Client: My target is the apoptosis regulator BAX: MDGSGEQPRDGGPTSSEQIMKTGALLLQGFIRDRAGRIGGDTPELALEPRVPPDASTKKLSDCLKRIGDELDSNVELQRMIAAVDTDSPREVFFRVASEMFSDGNFNWGRVVALFYFASKLVLKALCTKVPELIRTIMGWTLDFLRERLLGWIQDQGGWDGLLSYFGTPTWQTVTIFVAGVLTASLTIWKKMG

The starting minibinder is: LSKRILLAAYERHFVRLFREFRREEGMSDQELLDYGMDAFRKYFPGTFTEEEVRAFLRRVIAQ

Predicted structure:
């Protein structure tokens, strides 16, 4: 666990320590799920050992998996992601991630977009035989979470705020808001780069 | 993220969704508008005014 030095001591759902711990579990589980879908003999990922999640973390993970499936079926989005040049993966990650939040507005769709983009960079690393980037990309994502998103997530009551974001209307509708953030951010990144 | 680029990114997605809703659910133009307004309020608050969302959705519905 990487502490920020400002970690609250109560250990509740809004503590920095708990938010980062749960965020890491959600991100790792999501990346493991996305990697498992590329088929064939999937190599063992160099990730932390599995920890059985509590009920709410399990529910969030299942929802993220569902949104990942919906986003993967969006052909136009996948073409945009495939066009991302990964010669400088750290620069690409932080520029796209920063663009997602550049107007100072926060919502859970932008957070989910961040996790999805990170997972797609991991998949590119696996496909180009650079598996050592997996932990690095996870680290960048958790750093961004800590530095830019932690305060807002605390204000939402921790990750439990994401549970209320998932639901009606349809999964197609929730996916559209996540996809739009990804599409807009990639469009802007491409124009600037 | 600029408002213009966000709405352009959303336009194709909402056109596809609303065409499916018409075809599979039989939703009227007013039902689509109400649905889209509620969806933006829930999932994307604070970025657009109600008037901006309504104008966007009417443009989507017209396609």
């Amino acid at each position: 666990m990487d502490g920020s030095g400002e970690q609250p001591r109560d250990g509740g759902p809004t503590s920095s320590e708990q938010i980062m711990k749960t965020g890491a579990l959600l991100l790792q589980g999501f990346i493991r799920d996305r990697a498992g879908r590329i088929g064939g003999d999937t190599p063992e990922l160099a990730l932390e050992p599995r920890v059985p999640p509590d009920a709410s973390t399990k529910k969030l993970s299942d929802c993220l998996k569902r949104i990942g499936d919906e986003l993967d079926s969006n052909v136009e989005l996948q073409r945009m992601i495939a066009a991302v040049d990964t010669d400088s993966p750290r620069e690409v990650f932080f520029r796209v991630a920063s663009e997602m939040f550049s107007d100072g507005n926060f919502n859970w769709g932008r957070v989910v977009a961040l996790f999805y983009f990170a997972s797609k960079l991991v998949l590119k690393a696996l496909c180009t035989k650079v598996p050592e980037l997996i932990r690095t990309i996870m680290g960048w994502t958790l750093d961004f979470l800590r530095e830019r998103l932690l305060g807002w997530i605390q204000d939402q009551g921790g990750w439990d705020g994401l549970l209320s974001y998932f639901g009606t209307p349809t999964w197609q509708t929730v996916t559209i808001f996540v996809a739009g953030v990804l599409t807009a951010s990639l469009t802007i990144w491409k124009k600037m780069g | 993220l600029s408002k213009r680029i966000l709405l352009a990114a959303y336009e194709r997605h909402f056109v596809r969704l609303f065409r499916e809703f018409r075809r599979e659910e039989g939703m009227s133009d007013q039902e689509l508008l109400d649905y889209g307004m509620d969806a933006f309020r829930k999932y994307f608050p604070g970025t657009f005014t109600e008037e901006e969302v309504r104008a966007f959705l009417r443009r989507v519905i017209a396609q």

How does it sit?

Consultant: Two binder helices lie against the target, mainly along residues 165 to 188, with several aromatic side chains surrounding its Phe177. Every structure and binding outcome here is computed, not measured. Residues I number up to 63 are the binder's; higher numbers are the target's.

Client: What does the mutation Glu20Tyr do?

Consultant: Glu20, in the first helix, only grazes Gln172. The variant ranks worse. Tyrosine makes just as little contact, so the contacts don't explain the drop.

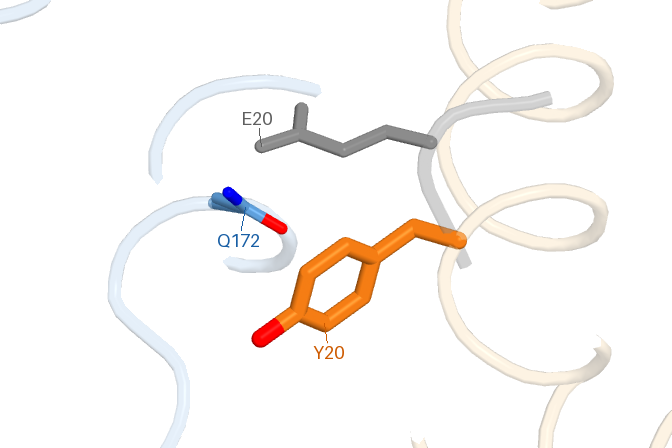
Glu20Tyr beside target Gln172, with the old side chain gray, the new one orange and target residues blue. Dashes in these pictures mark polar contacts in a single prediction; only those that persist from model to model count as bonds in the text.

Client: And Tyr35Ile?

Consultant: Tyr35, in the second helix, rests against Pro169 and Thr173 and hydrogen-bonds to the latter. Computed binding goes down sharply. No reliable pose emerges, but isoleucine presumably lacks the reach and hydroxyl this spot favors.

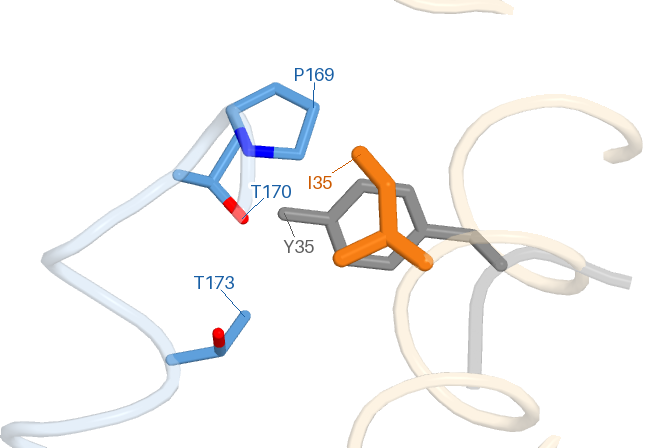
Tyr35Ile with target Pro169, Thr170 and Thr173.

Client: What about Ile5Leu/Leu6Phe?

Consultant: Both first-helix residues touch Ala184, and Ile5 also meets Thr187 and Ile188. The modelled interaction gets much weaker. Leu5 keeps only Ile188, while Phe6 meets Val181 and Ala184. Shape probably matters beyond hydrophobicity, though either mutation could be responsible.

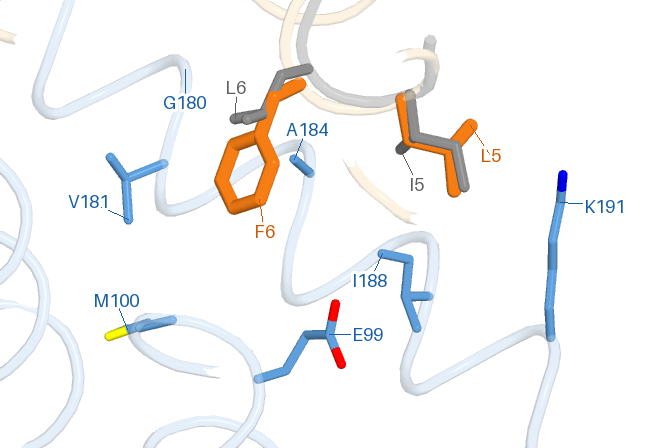
Ile5Leu/Leu6Phe near target Val181, Ala184 and Ile188.

Client: How does Tyr43Val fare?

Consultant: Tyr43, in the second helix, spans Tyr165, Pro169, Val174 and Phe177. This ranks far worse. Valine retains just Tyr165 and Phe177, apparently too small to cover the patch.

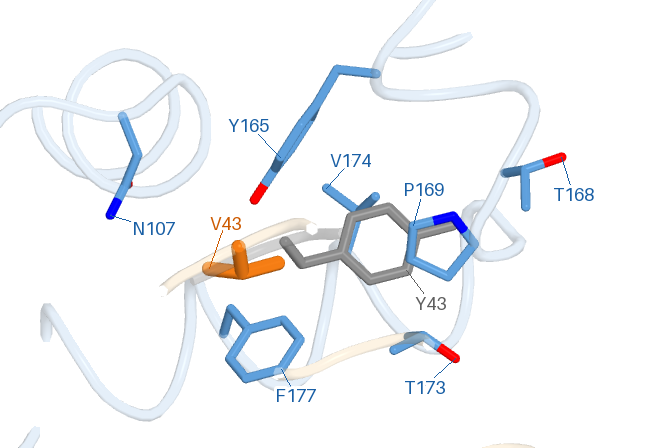
Tyr43Val among target Tyr165, Pro169, Val174 and Phe177.

Client: And Ile5Val/Thr47Ile?

Consultant: Ile5 contacts Ala184, Thr187 and Ile188, while loop residue Thr47 hydrogen-bonds to Arg110. The pair is expected to hurt. Val5 keeps all three partners; Ile47 trades the bond for contact with Asn105. Losing the hydroxyl may matter, but this round doesn't isolate it.

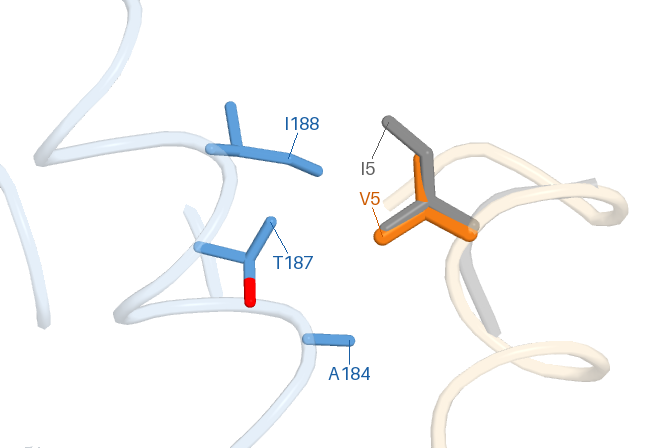
Ile5Val with target Ala184, Thr187 and Ile188.

Client: What happens with Leu17Val?

Consultant: Leu17 leans on Ile176 from the first helix. By the model, the variant is much less likely to bind. Valine still touches Ile176, so the contacts give no clear cause; its shorter reach or poorer helix propensity may contribute.

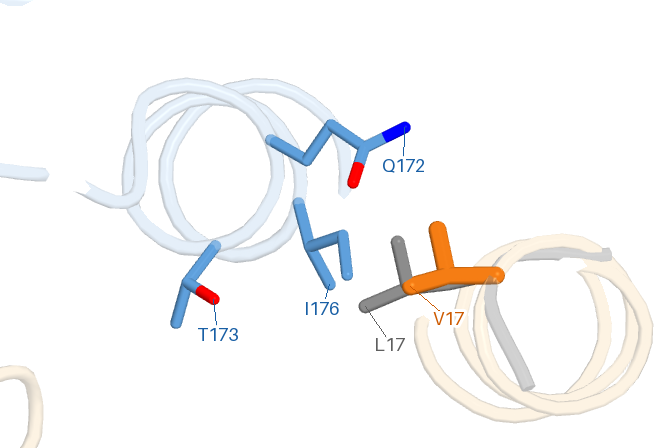
Leu17Val near target Gln172, Thr173 and Ile176.

Client: And Phe40Trp?

Consultant: Phe40, in the second helix, lies against Phe177. The modelled interaction gets stronger, and this variant replaces the start as the parent sequence. Tryptophan has the same partner, and its broader ring plausibly covers it more fully.

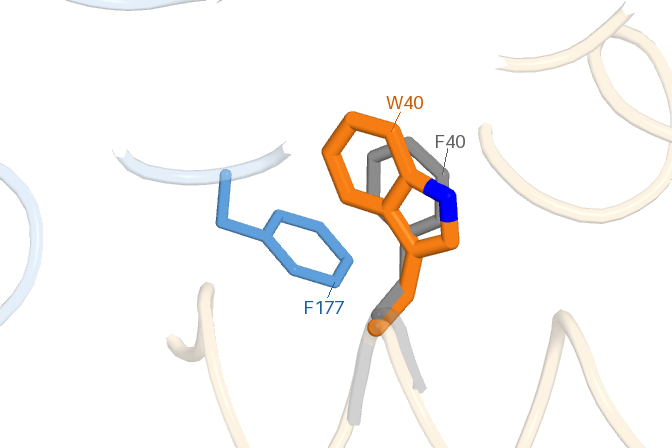
Phe40Trp beside target Phe177.

Client: What about Tyr10Phe/Ala39Met?

Consultant: Tyr10, in the first helix, contacts Ile176, Phe177 and Gly180 and hydrogen-bonds to the backbone of Phe177, a residue Ala39 touches from the second. Computed binding goes down. Phe10 loses the bond and Ile176, while Met39 meets Thr173 instead. The missing hydroxyl or the added bulk could be responsible.

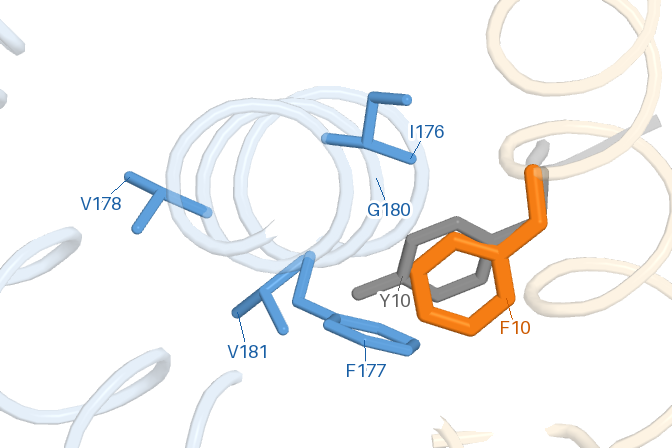
Tyr10Phe with target Ile176, Phe177 and Gly180.

Client: How does His13Gly do?

Consultant: His13, midway along the first helix, touches Ile176 and Ala179 in the parent sequence. The mutation ranks worse. Glycine scarcely reaches Ile176, so it probably costs packing and may loosen the helix.

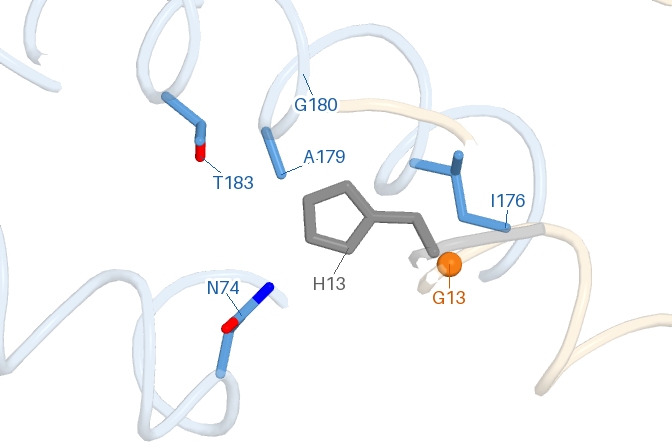
His13Gly near target Ile176 and Ala179.

Client: And Phe44Gln?

Consultant: Phe44, in the loop after the second helix, contacts Asn107, Phe177 and Val181. This is expected to hurt badly. Glutamine keeps only Phe177, and Thr47 loses its bond to Arg110. Hydrophobic contact seems to be surrendered with little in return.

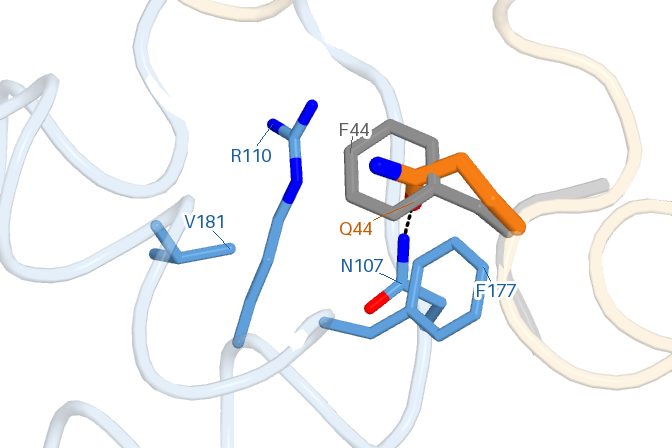
Phe44Gln among target Asn107, Arg110, Phe177 and Val181.

Client: What does Leu6Ala/Arg12Leu do?

Consultant: In the first helix, Leu6 touches Ala184 and Arg12 forms a salt bridge with Glu76. Computed binding falls steeply. Both replacements only brush those partners, and Leu1 loses several contacts. Reduced packing and the missing charge may both contribute.

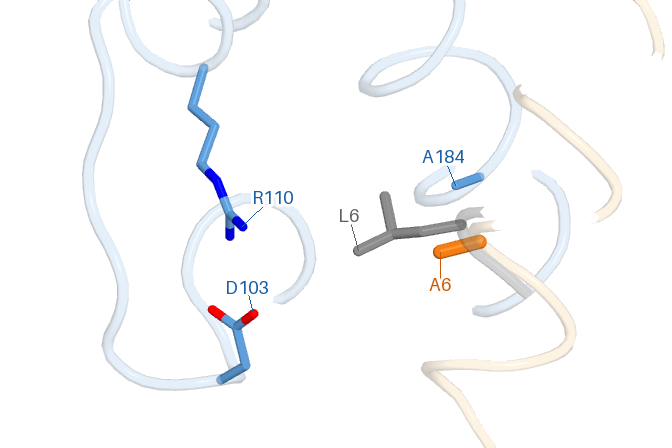
Leu6Ala with target Asp103, Arg110 and Ala184.

Client: And Ala9Gly/Trp40Phe?

Consultant: Ala9, in the first helix, sits against Thr183 and Ala184, and Trp40 against Phe177. Together the mutations rank far worse. Gly9 has no lasting contact, while Phe40 still meets Phe177. Undoing the earlier tryptophan gain probably explains part, and losing alanine's methyl group may add to it.

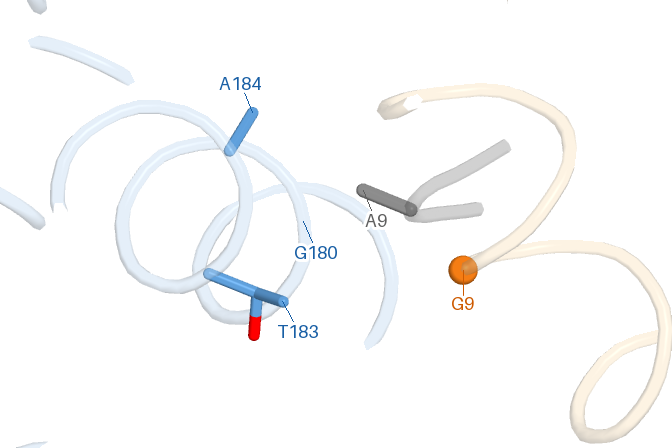
Ala9Gly near target Gly180, Thr183 and Ala184.

Client: How about Tyr43Ser?

Consultant: Tyr43 now covers Tyr165, Pro169, Thr173, Val174 and Phe177. The modelled interaction becomes far weaker. Serine holds only Phe177. As with valine, a small side chain seems unable to replace the ring.

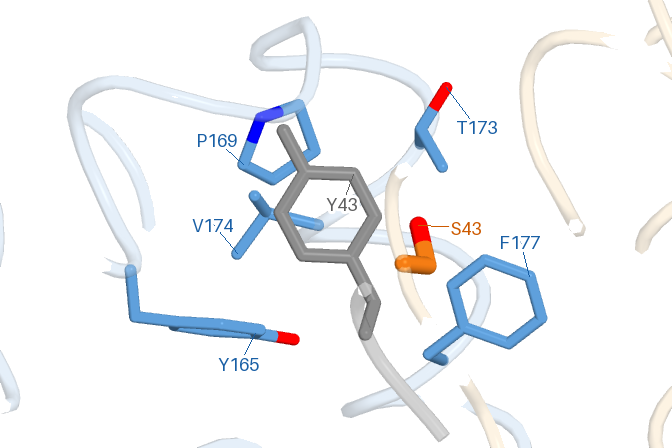
Tyr43Ser among target Tyr165, Pro169, Thr173, Val174 and Phe177.

Client: And Leu1Arg/Ala9Leu?

Consultant: At the binder's tip, Leu1 hydrogen-bonds through backbone to Glu99 and Ser102 and nestles against Glu99, Met100, Ala184 and Ser185. Ala9 meets Thr183 and Ala184. Binding becomes much less likely, by the model. Arg1 finds no stable partner, whereas Leu9 keeps both. That suggests a lost anchor, though crowding by Leu9 remains possible.

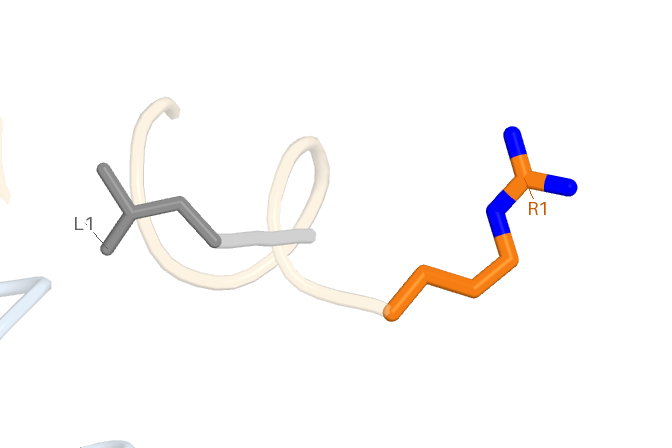
Leu1Arg, with the old binder laid onto the new pose.

Client: What about Trp40Lys?

Consultant: Trp40 rests on Phe177. Computed binding drops a long way. Lysine makes no persistent target contact, and Tyr10 loses its backbone bond to Phe177. A flexible, charged chain probably suits this aromatic cluster poorly.

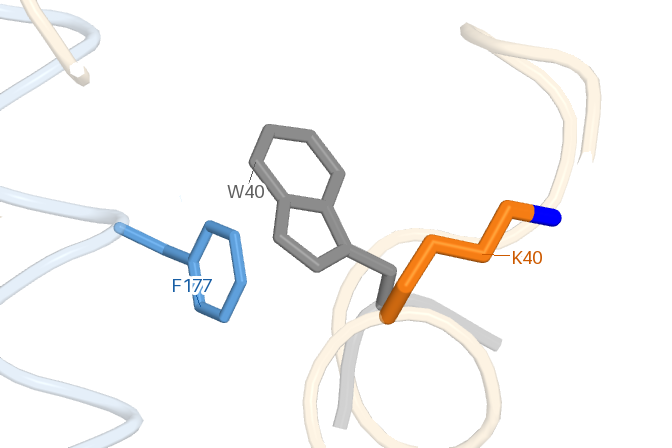
Trp40Lys beside target Phe177.

Client: And His13Gly/Phe44Asp?

Consultant: His13 touches Ile176 and Ala179; Phe44 touches Asn107, Phe177 and Val181. The pair ranks better and becomes the parent sequence. Gly13 barely reaches Ile176, while Asp44 keeps Phe177 and hydrogen-bonds to Asn107. Since His13Gly alone ranks worse, the gain points to Asp44, at least alongside Gly13. Glutamine's result argues that polarity isn't enough; aspartate's shorter reach and negative charge near Arg110 may suit this spot.

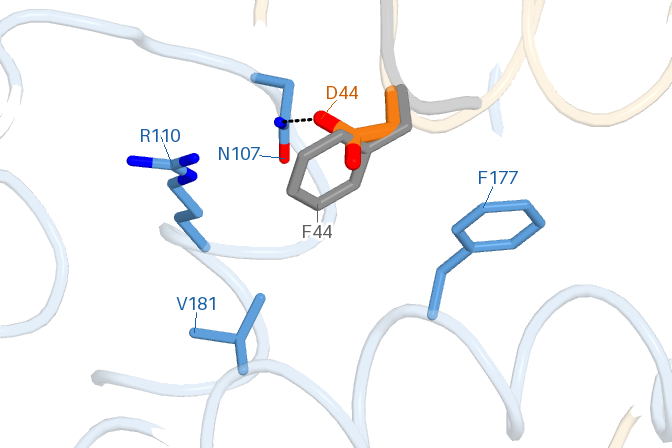
Phe44Asp among target Asn107, Arg110, Phe177 and Val181.

Client: How does Lys42Ala fare?

Consultant: Lys42, in the second helix, hydrogen-bonds to the backbones of Ser164 and Thr168 and lies against Tyr165 and Thr168. The ranking hardly moves, so the parent sequence stays. Alanine merely grazes Tyr165, suggesting that lysine's contacts add little, perhaps because water competes for those bonds.

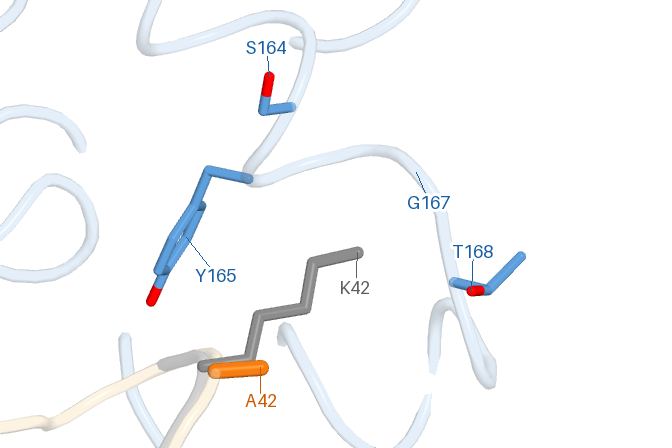
Lys42Ala near target Ser164, Tyr165 and Thr168.

Client: And Ile5Thr?

Consultant: Ile5 contacts Ala184, Thr187 and Ile188. Computed binding is about the same, and the mutation isn't carried forward. Threonine keeps all three, possibly because it branches like isoleucine. So does valine, whose own effect is obscured by its pairing with Thr47Ile.

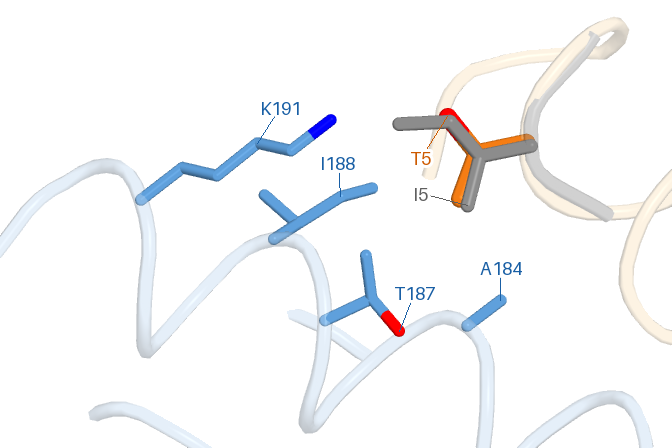
Ile5Thr with target Ala184, Thr187, Ile188 and Lys191.

Client: Which design comes out best overall?

Consultant: The one carrying His13Gly/Phe40Trp/Phe44Asp, which ranks far better than the start and has a confidently predicted interface: LSKRILLAAYERGFVRLFREFRREEGMSDQELLDYGMDAWRKYDPGTFTEEEVRAFLRRVIAQ

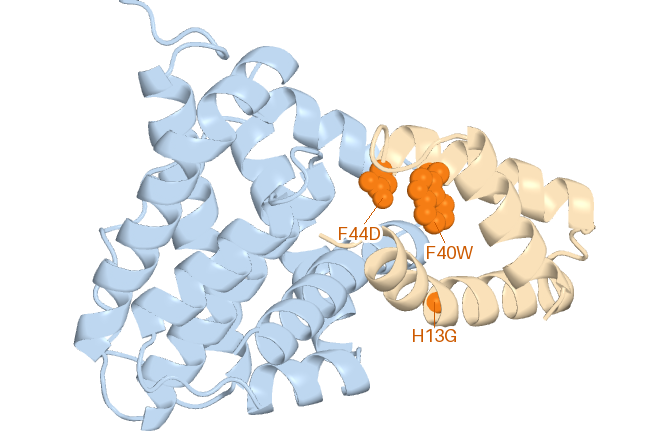
The whole final complex, with the target pale blue, the binder pale orange and side chains that differ from the start as orange spheres.

Client: So what does this target want from a binder?

Consultant: The predictions favor aromatic cover from Tyr165 to Phe177: Tyr43 across the broad patch, Tyr35 bonding to Thr173, and tryptophan at 40 against Phe177. In the adjoining loop, they favor aspartate at 44 bonding to Asn107, seen only together with Gly13, and probably Thr47 bonding to Arg110.

Along the first helix, they favor Leu17 on Ile176 and glutamate over tyrosine at 20. Keeping Leu1, Leu6, Ala9, Tyr10 and Arg12 also looks sensible, though that evidence comes from paired mutations. There is some latitude at 5, which accepts threonine, and at 42, which accepts alanine.

By the model, the things to avoid are small side chains at 35 or 43, valine at 17, lysine at 40, glutamine at 44, and glycine at 13 on its own.